# Fitting a two-helix binder to a HicA toxin

The target is a bacterial HicA family toxin from a type II toxin-antitoxin system. The site spans several strands, their neighboring loops and part of a helix, where basic side chains mingle with hydrophobic ones. The binder is a 65-residue miniprotein with two helices. All structures here are computed, and every gain, loss or tie is likewise an estimate rather than a measurement.

Target sequence: MAKCRELLARARVQPASVSFDDVCALAECFGFVLARQRGSHRLYKRSGLRVMMNFQPDHGGMAKTYQVRQLLTAVEQLEGGGGR

Starting binder: MPEAEAELRELRELLEMVEWQLRMARRRRRRSGDDDEVIEQLRDLLEMEREILRWIAEVEREAEA

Structure prediction before any mutation:
């Protein structure tokens, strides 16, 4: 888990600078499981969430910025789920 | 065909998740306009919906054989 917090902090500061491999690793940190892989696309899902992550690399092997933000929103939901 | 039925159940679950995400993305587009990220998300979700439907058809076709 130590590397997971570093990945999360970096993604929050610069979501446009997250590599494809790092966004996949970050998803796995928060319980997303690879459901299907086809070509360069990786489909991740997590029990308890209706949002599926369809990660696909952009130029230079970077994650798409909107997909990083999608993941961060889901992570915030998971961390904040213990609310009042 | 137990294997085919299990695979179809999984694929239909994935299809439901994509369709839900499409509905949410279309609502966001109506509220926020044609933001580049929303448009990109919609394109990717539609491609994924088409791929899942294709996978379902392939499994159904194999089950008929």
């Amino acid at each position: 888990m130590a590397k997971c917090r570093e990945l999360l902090a970096r993604a929050r500061v610069q979501p446009a600078s997250v590599s494809f491999d790092d966004v996949c690793a970050l998803a796995e940190c928060f319980g997303f499981v690879l459901a299907r892989q086809r070509g360069s696309h990786r489909l991740y899902k997590r029990s308890g969430l209706r949002v599926m992550m369809n990660f696909q690399p952009d130029h230079g092997g970077m994650a798409k910025t909107y997909q990083v933000r999608q993941l961060l929103t889901a992570v915030e939901q998971l961390e904040g789920g213990g609310g009042r | 065909m137990p294997e085919a039925e299990a695979e179809l159940r999984e694929l239909r679950e994935l299809l439901e998740m994509v369709e839900w995400q499409l509905r949410m993305a279309r609502r966001r587009r109506r509220r926020s306009g044609d933001d580049d990220e929303v448009i990109e998300q919609l394109r990717d979700l539609l491609e994924m919906e088409r791929e899942i439907l294709r996978w379902i058809a392939e499994v159904e076709r194999e089950a008929e054989a």

Each trial makes one or more swaps in the incumbent, the best binder so far, and is judged against it. Swapped residues always belong to the binder, and the partners they touch belong to the target.

## The strands and adjoining loops

Trial 1 changes Glu7 to Arg and Met17 to Ser, both in the first helix. Glu7 forms a salt bridge with the target's Arg36, while Met17 rests against Lys45, Arg50 and Met52. Predicted binding is preserved, and the incumbent stays. Arg7 finds no steady partner, but Ser17 hydrogen-bonds to the backbone of Arg50 and Met52, perhaps offsetting the lost packing.

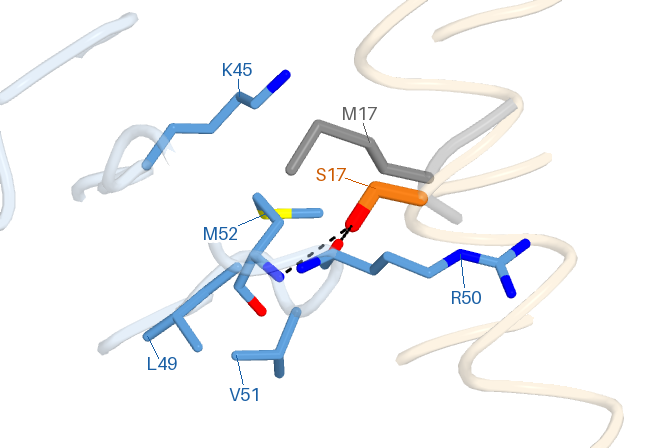
Met17 to Ser near target Lys45, Arg50, Val51 and Met52, with the old side chain gray, the new one orange and the target's residues blue. Only one of the repeated predictions is pictured each time, with dashes for its possible hydrogen bonds; the discussion ignores those that don't recur across predictions.

Trial 2 pairs Trp20 to Glu with Met48 to Phe. Trp20, in the first helix, leans on the target's Arg50, and Met48, in the second, touches Leu43 and Asn54. This variant is predicted to be the weaker binder and is dropped. Phe48 adds His41 to the old partners, whereas Glu20 makes no lasting contact. Losing the broad tryptophan ring may be the cost, but the swaps cannot be separated.

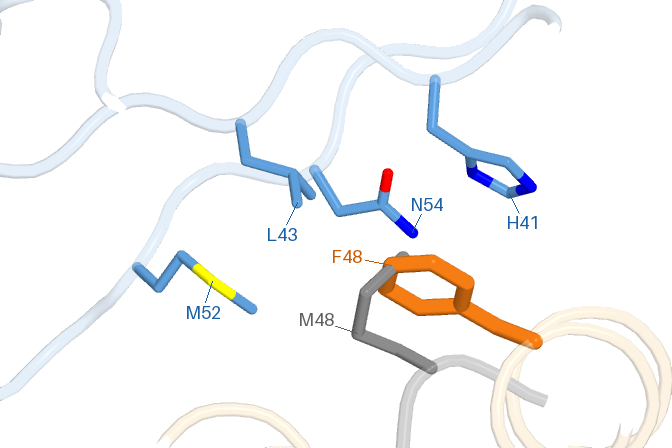
Met48 to Phe beside target His41, Leu43, Met52 and Asn54.

Trial 3 takes Glu40 to Gln and Trp55 to Tyr in the second helix. Glu40 pairs with the target's Lys64 and touches Tyr66, though it lies near the like-charged Asp58. Trp55 covers Arg36, Arg38 and Leu43. The computed outcome is a loss. No reliable pose emerges, so blaming the missing charge or the smaller ring would be a guess.

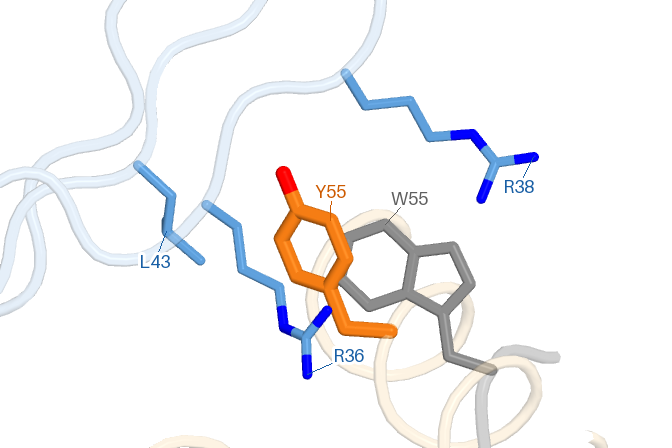
Trp55 to Tyr with target Arg36, Arg38 and Leu43.

Trial 4 tests Glu7 to Arg alone, giving up the salt bridge to the target's Arg36. In silico, this is expected to leave affinity about the same, so the incumbent remains. Arg7 sits near Arg36 despite their matching charges, suggesting that this bridge contributes little in the starting pose.

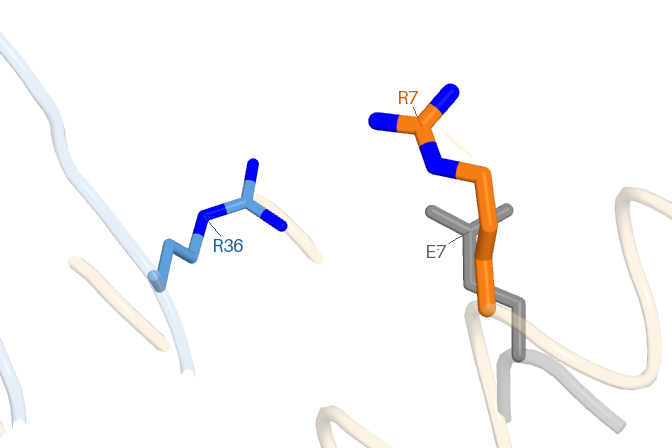
Glu7 to Arg next to target Arg36.

Trial 5 combines Leu14 to Phe, Met17 to Ser and Leu45 to Phe. Leu14, in the first helix, only grazes the target's Arg36, Lys45 and Met52. Met17 lies against Lys45, Arg50 and Met52, and Leu45, in the second helix, has no steady partner. The modelled complex is likely looser than the incumbent's. The variant cannot be placed with confidence, so contacts offer no explanation.

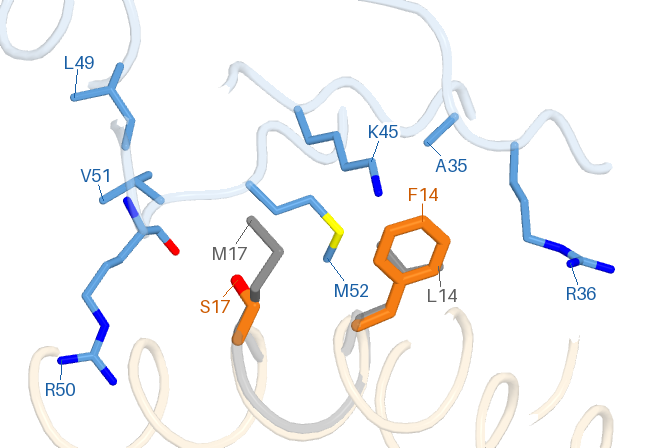
Leu14 to Phe and Met17 to Ser, laid onto the earlier design's pose near target Arg36, Lys45, Arg50 and Met52.

Trial 6 changes Glu10 to Phe and Met48 to Phe. Glu10, in the first helix, just brushes the target's Ala35, and Met48 meets Leu43 and Asn54. The variant is predicted to bind more favorably, and it becomes the incumbent. Phe10 spreads across Ala35, Arg36, Leu43, Lys45 and Met52, while Phe48 again adds His41. The pose shifts: the binder's Glu7 gains a bridge to Arg38, Leu14 reaches Leu43, and Trp20 leaves Arg50. Aromatic rings plausibly suit this mix of hydrophobic groups and long basic side chains, though neither swap is tested alone.

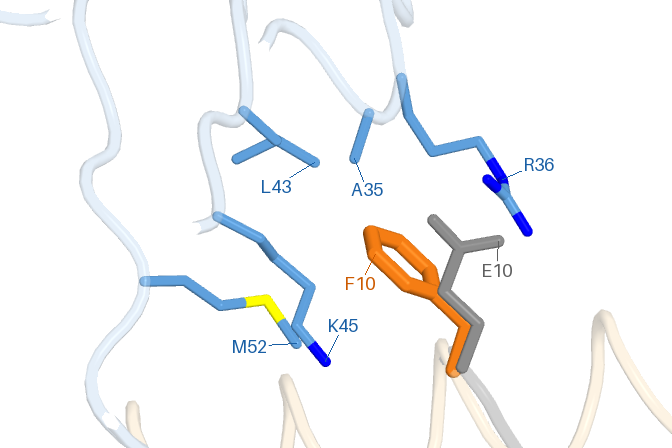
Glu10 to Phe, with the old binder laid onto the new pose, among target Ala35, Arg36, Leu43, Lys45 and Met52.

Trial 7 returns to Glu7 to Arg, with the glutamate now bridging both Arg36 and Arg38 of the target. Predicted binding is greatly diminished, and the swap is rejected. No dependable pose is found, but a positive charge probably clashes with this arginine pair. A swap tolerated in one pose can be costly in another.

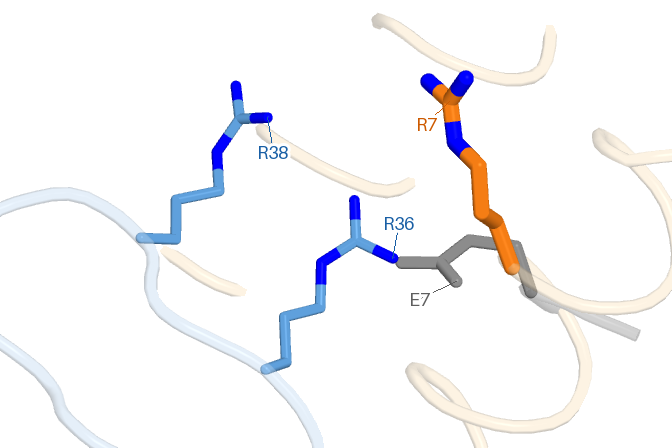
Glu7 to Arg with target Arg36 and Arg38.

## The second helix and the amino terminus

Trial 8 makes Glu37 to Asp, Phe48 to Leu and Glu51 to Ile. Glu37 bridges to the target's Arg69 and contacts Tyr66, including a hydrogen bond to its backbone. Phe48 touches His41, Leu43 and Asn54, and Glu51 hydrogen-bonds to His41. The variant is expected to bind more weakly and is set aside. Asp37 keeps the bridge but not the backbone bond, Leu48 trades His41 for Met52, and Ile51 meets Arg38. The pose moves, and the binder's Phe10 loses Leu43 and Met52. These lost contacts may together explain the decline.

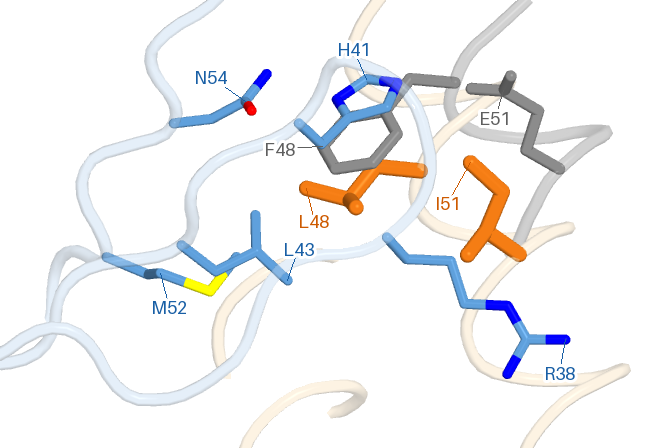
Phe48 to Leu and Glu51 to Ile near target Arg38, His41, Leu43, Met52 and Asn54.

Trial 9 changes Met1 to Ser at the binder's amino terminus, which makes no steady target contact. The predicted outcome is a gain, and this variant takes over as incumbent. Ser1 has no steady partner either, and the binder's Phe10 loses touch with Lys45. The contacts do not explain the improvement.

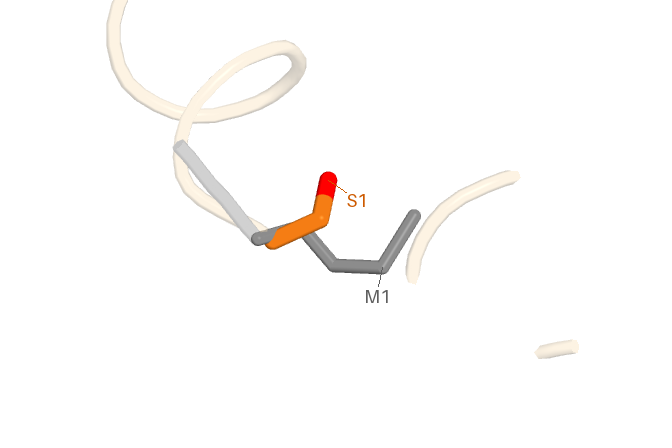
Met1 to Ser, with no target residue close enough to draw.

## The surface around target Leu43 and Met52

Trial 10 joins Leu14 to Phe with Ala63 to Ile. Leu14 now nestles against the target's Leu43 and Met52, while Ala63, near the end of the second helix, has no regular partner. In silico, the pair is expected to lower affinity sharply, and it is discarded. Phe14 additionally reaches Met53, and Ile63 remains unengaged. Touching more of the target need not mean fitting it better.

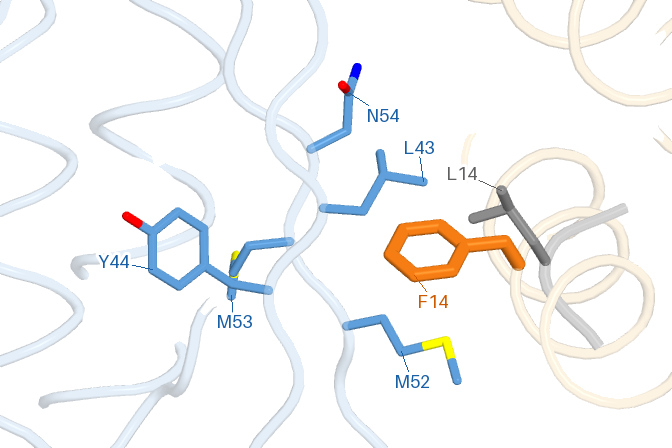
Leu14 to Phe among target Leu43, Tyr44, Met52, Met53 and Asn54.

Trial 11 combines Glu7 to Arg, Leu14 to Phe and Gln41 to Met. Glu7 bridges the target's Arg36 and Arg38, Leu14 touches Leu43 and Met52, and Gln41, in the second helix, lies against Tyr66. The modelled complex is likely far looser than the incumbent's. Arg7 faces the like-charged Arg36, Phe14 extends to Met53 and Asn54, and Met41 stays on Tyr66. The binder's Glu51 and Trp55 both lose His41. Repulsion and crowding could each contribute.

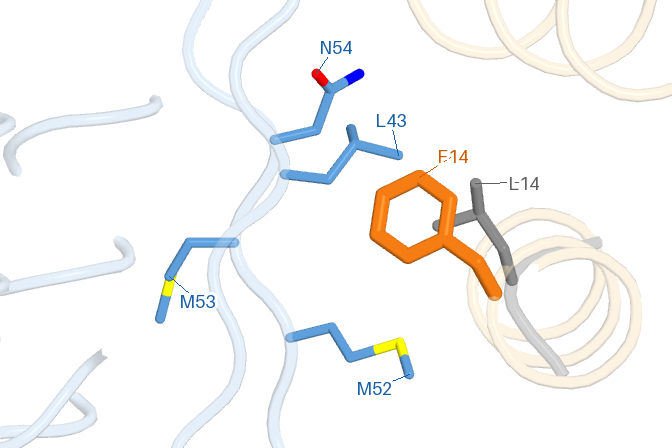
Leu14 to Phe beside target Leu43, Met52, Met53 and Asn54.

Trial 12 isolates Leu14 to Phe, at its contact with the target's Leu43 and Met52. In simulations this variant is predicted to bind much less favorably, so leucine stays. Phe14 keeps the same partners, but the binder's Glu7 loses Arg38, which pairs with Glu58 instead, and Glu51 and Trp55 lose His41. The larger, rigid ring probably disturbs how both helices sit.

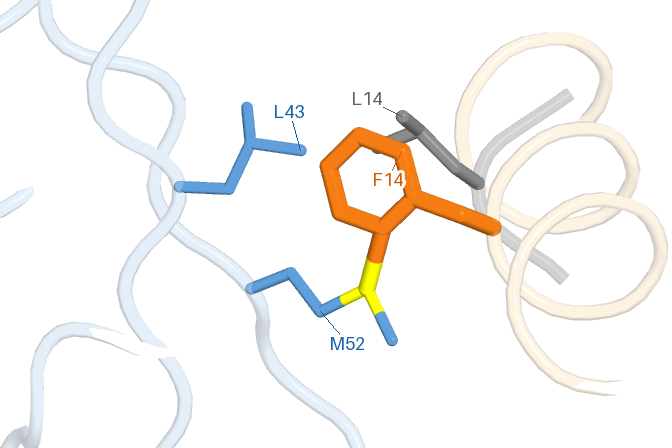
Leu14 to Phe against target Leu43 and Met52.

Trial 13 makes Leu11 to Tyr, Leu14 to Phe and Gln41 to Met. Leu11, in the first helix, skims the target's Arg38, Leu14 meets Leu43 and Met52, and Gln41 touches Tyr66. Predicted binding is diminished, and the incumbent holds. Tyr11 hydrogen-bonds to Arg38, Phe14 again spreads to Met53 and Asn54, and Met41 keeps Tyr66. The binder's Glu7 loses Arg38. The drop is milder than with Phe14 alone, so one or both accompanying swaps may partly compensate.

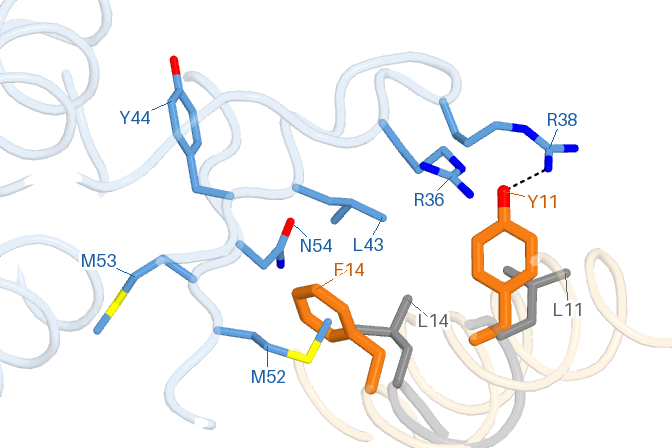
Leu14 to Phe and Leu11 to Tyr near target Arg36, Arg38, Leu43 and Met52.

## The target's helix and the loop at Met52

Trial 14 changes Leu11 to Glu, Glu37 to Leu and Phe48 to Gln. Leu11 lightly contacts the target's Arg38, Glu37 engages Thr65, Tyr66 and Arg69, and Phe48 covers His41, Leu43 and Asn54. The variant is predicted to be by far the weaker binder and is dropped. Glu11 bridges to Arg38, but the binder's Glu7 loses that partner. Leu37 touches Thr65 and Arg69 with no charge to offer, and Gln48 retains only Asn54, now with a hydrogen bond. The new polar contacts apparently cannot repay the lost bridges and ring packing.

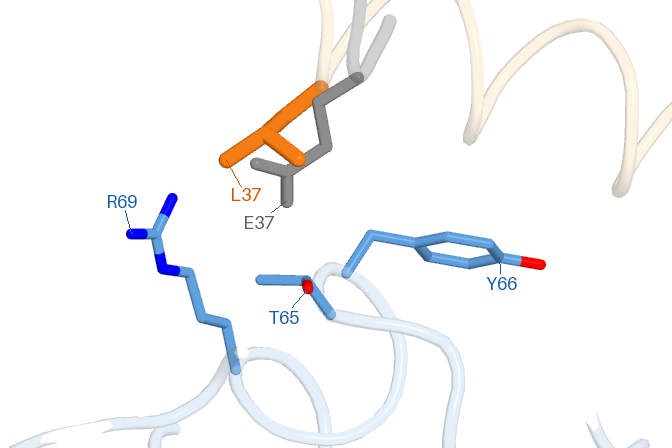
Glu37 to Leu with target Thr65, Tyr66 and Arg69.

Trial 15 combines Arg31 to Ala, Gln41 to Met and Leu45 to Phe. Arg31, in the first helix, and Leu45 have no steady partners, while Gln41 rests on the target's Tyr66. The computed outcome is a gain, and all three swaps enter the incumbent. Ala31 stays out of contact, but Met41 and Phe45 both lie against Tyr66. Nonpolar neighbors plausibly suit that ring, and removing an arginine may help near a basic target. The credit cannot be divided.

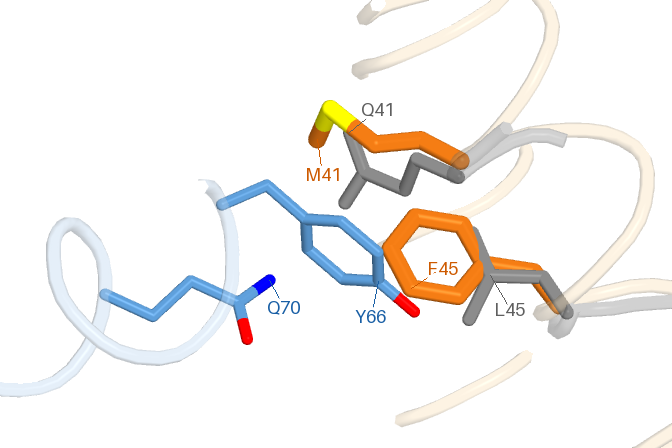
Gln41 to Met and Leu45 to Phe beside target Tyr66 and Gln70.

Trial 16 tries Met17 to Ser alone, where the methionine now touches the target's Val51 and Met52. In silico, this is expected to lower affinity, so methionine is retained. Ser17 hydrogen-bonds to the backbone of Met52, but lacks the bond to Arg50 seen in trial 1. In this pose, that seems too little to replace the hydrophobic contact.

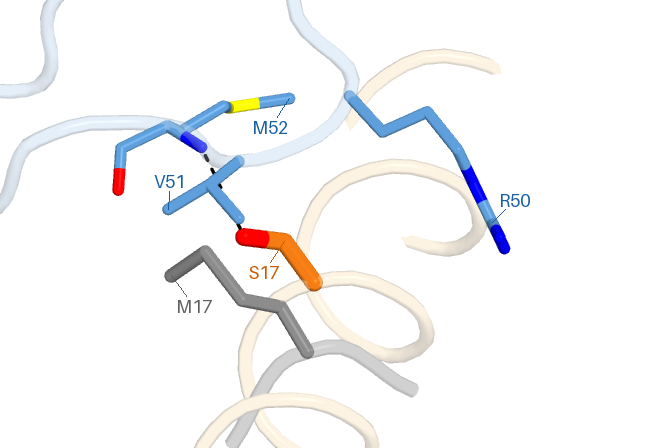
Met17 to Ser near target Arg50, Val51 and Met52.

Trial 17 makes Glu37 to Asn, Phe45 to Tyr and Phe48 to Leu. Glu37 bridges to the target's Arg69 and touches Tyr66, Phe45 also meets Tyr66, and Phe48 contacts His41 and Asn54. The modelled complex is likely much looser, and the incumbent stands. Asn37 loses the bridge, and Tyr45 leaves Tyr66 for Asn54 and a hydrogen bond to Gln70. Leu48 keeps the old partners and adds Leu43, yet the binder's Phe10 loses Leu43 and Met52, and Glu7 loses Arg38. The damage appears spread across both helices.

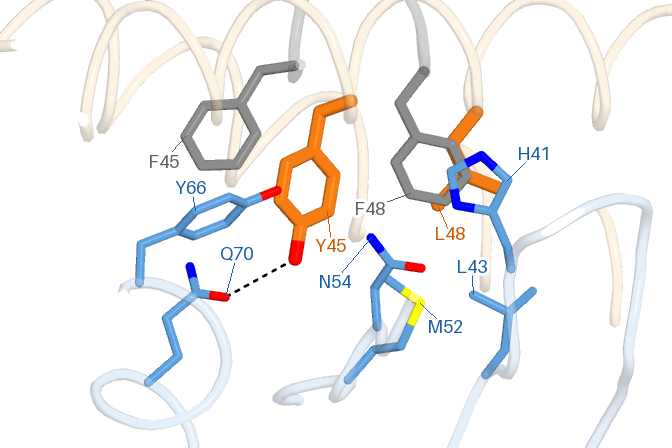
Phe48 to Leu and Phe45 to Tyr among target His41, Leu43, Asn54, Tyr66 and Gln70.

## The whole interface

The best design comes from trial 15 and carries Met1 to Ser, Glu10 to Phe, Arg31 to Ala, Gln41 to Met, Leu45 to Phe and Met48 to Phe. It is predicted to bind far better than the start, with a confidently modelled interface.

Final binder: SPEAEAELRFLRELLEMVEWQLRMARRRRRASGDDDEVIEMLRDFLEFEREILRWIAEVEREAEA

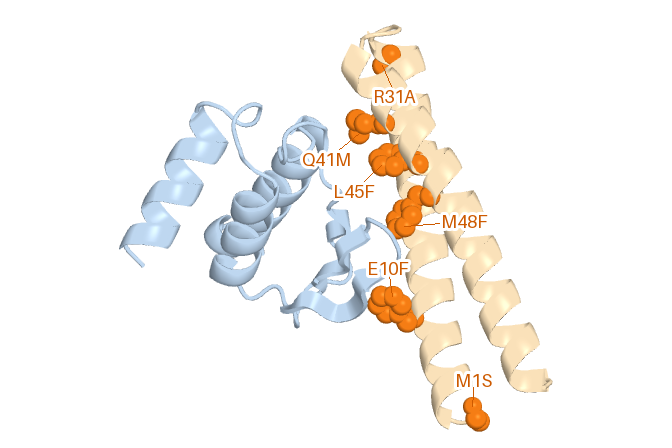
The final complex, with the target pale blue, the binder pale orange and side chains that differ from the start as orange spheres.

The predictions favor hydrophobic cover for two areas of this target. The surface around Leu43, Val51 and Met52 takes the binder's Phe10, Leu14 and Met17, with Phe48 and Trp55 nearby at His41. The target's Tyr66 takes Met41 and Phe45. Of these choices, only Leu14 and Met17 are supported by single swaps.

Around those areas, the predictions favor acidic side chains facing the target's basic ones: Glu7 at Arg36 and Arg38, and Glu37 at Arg69. The final model also pairs Glu13 with Lys45 and Asp44 with Lys64, though neither is tested.

In the final pose, they argue against arginine at binder position 7, phenylalanine at 14 and serine at 17. Less certainly, since these swaps always come with others, they disfavor losing the charge at 37 or the ring at 48.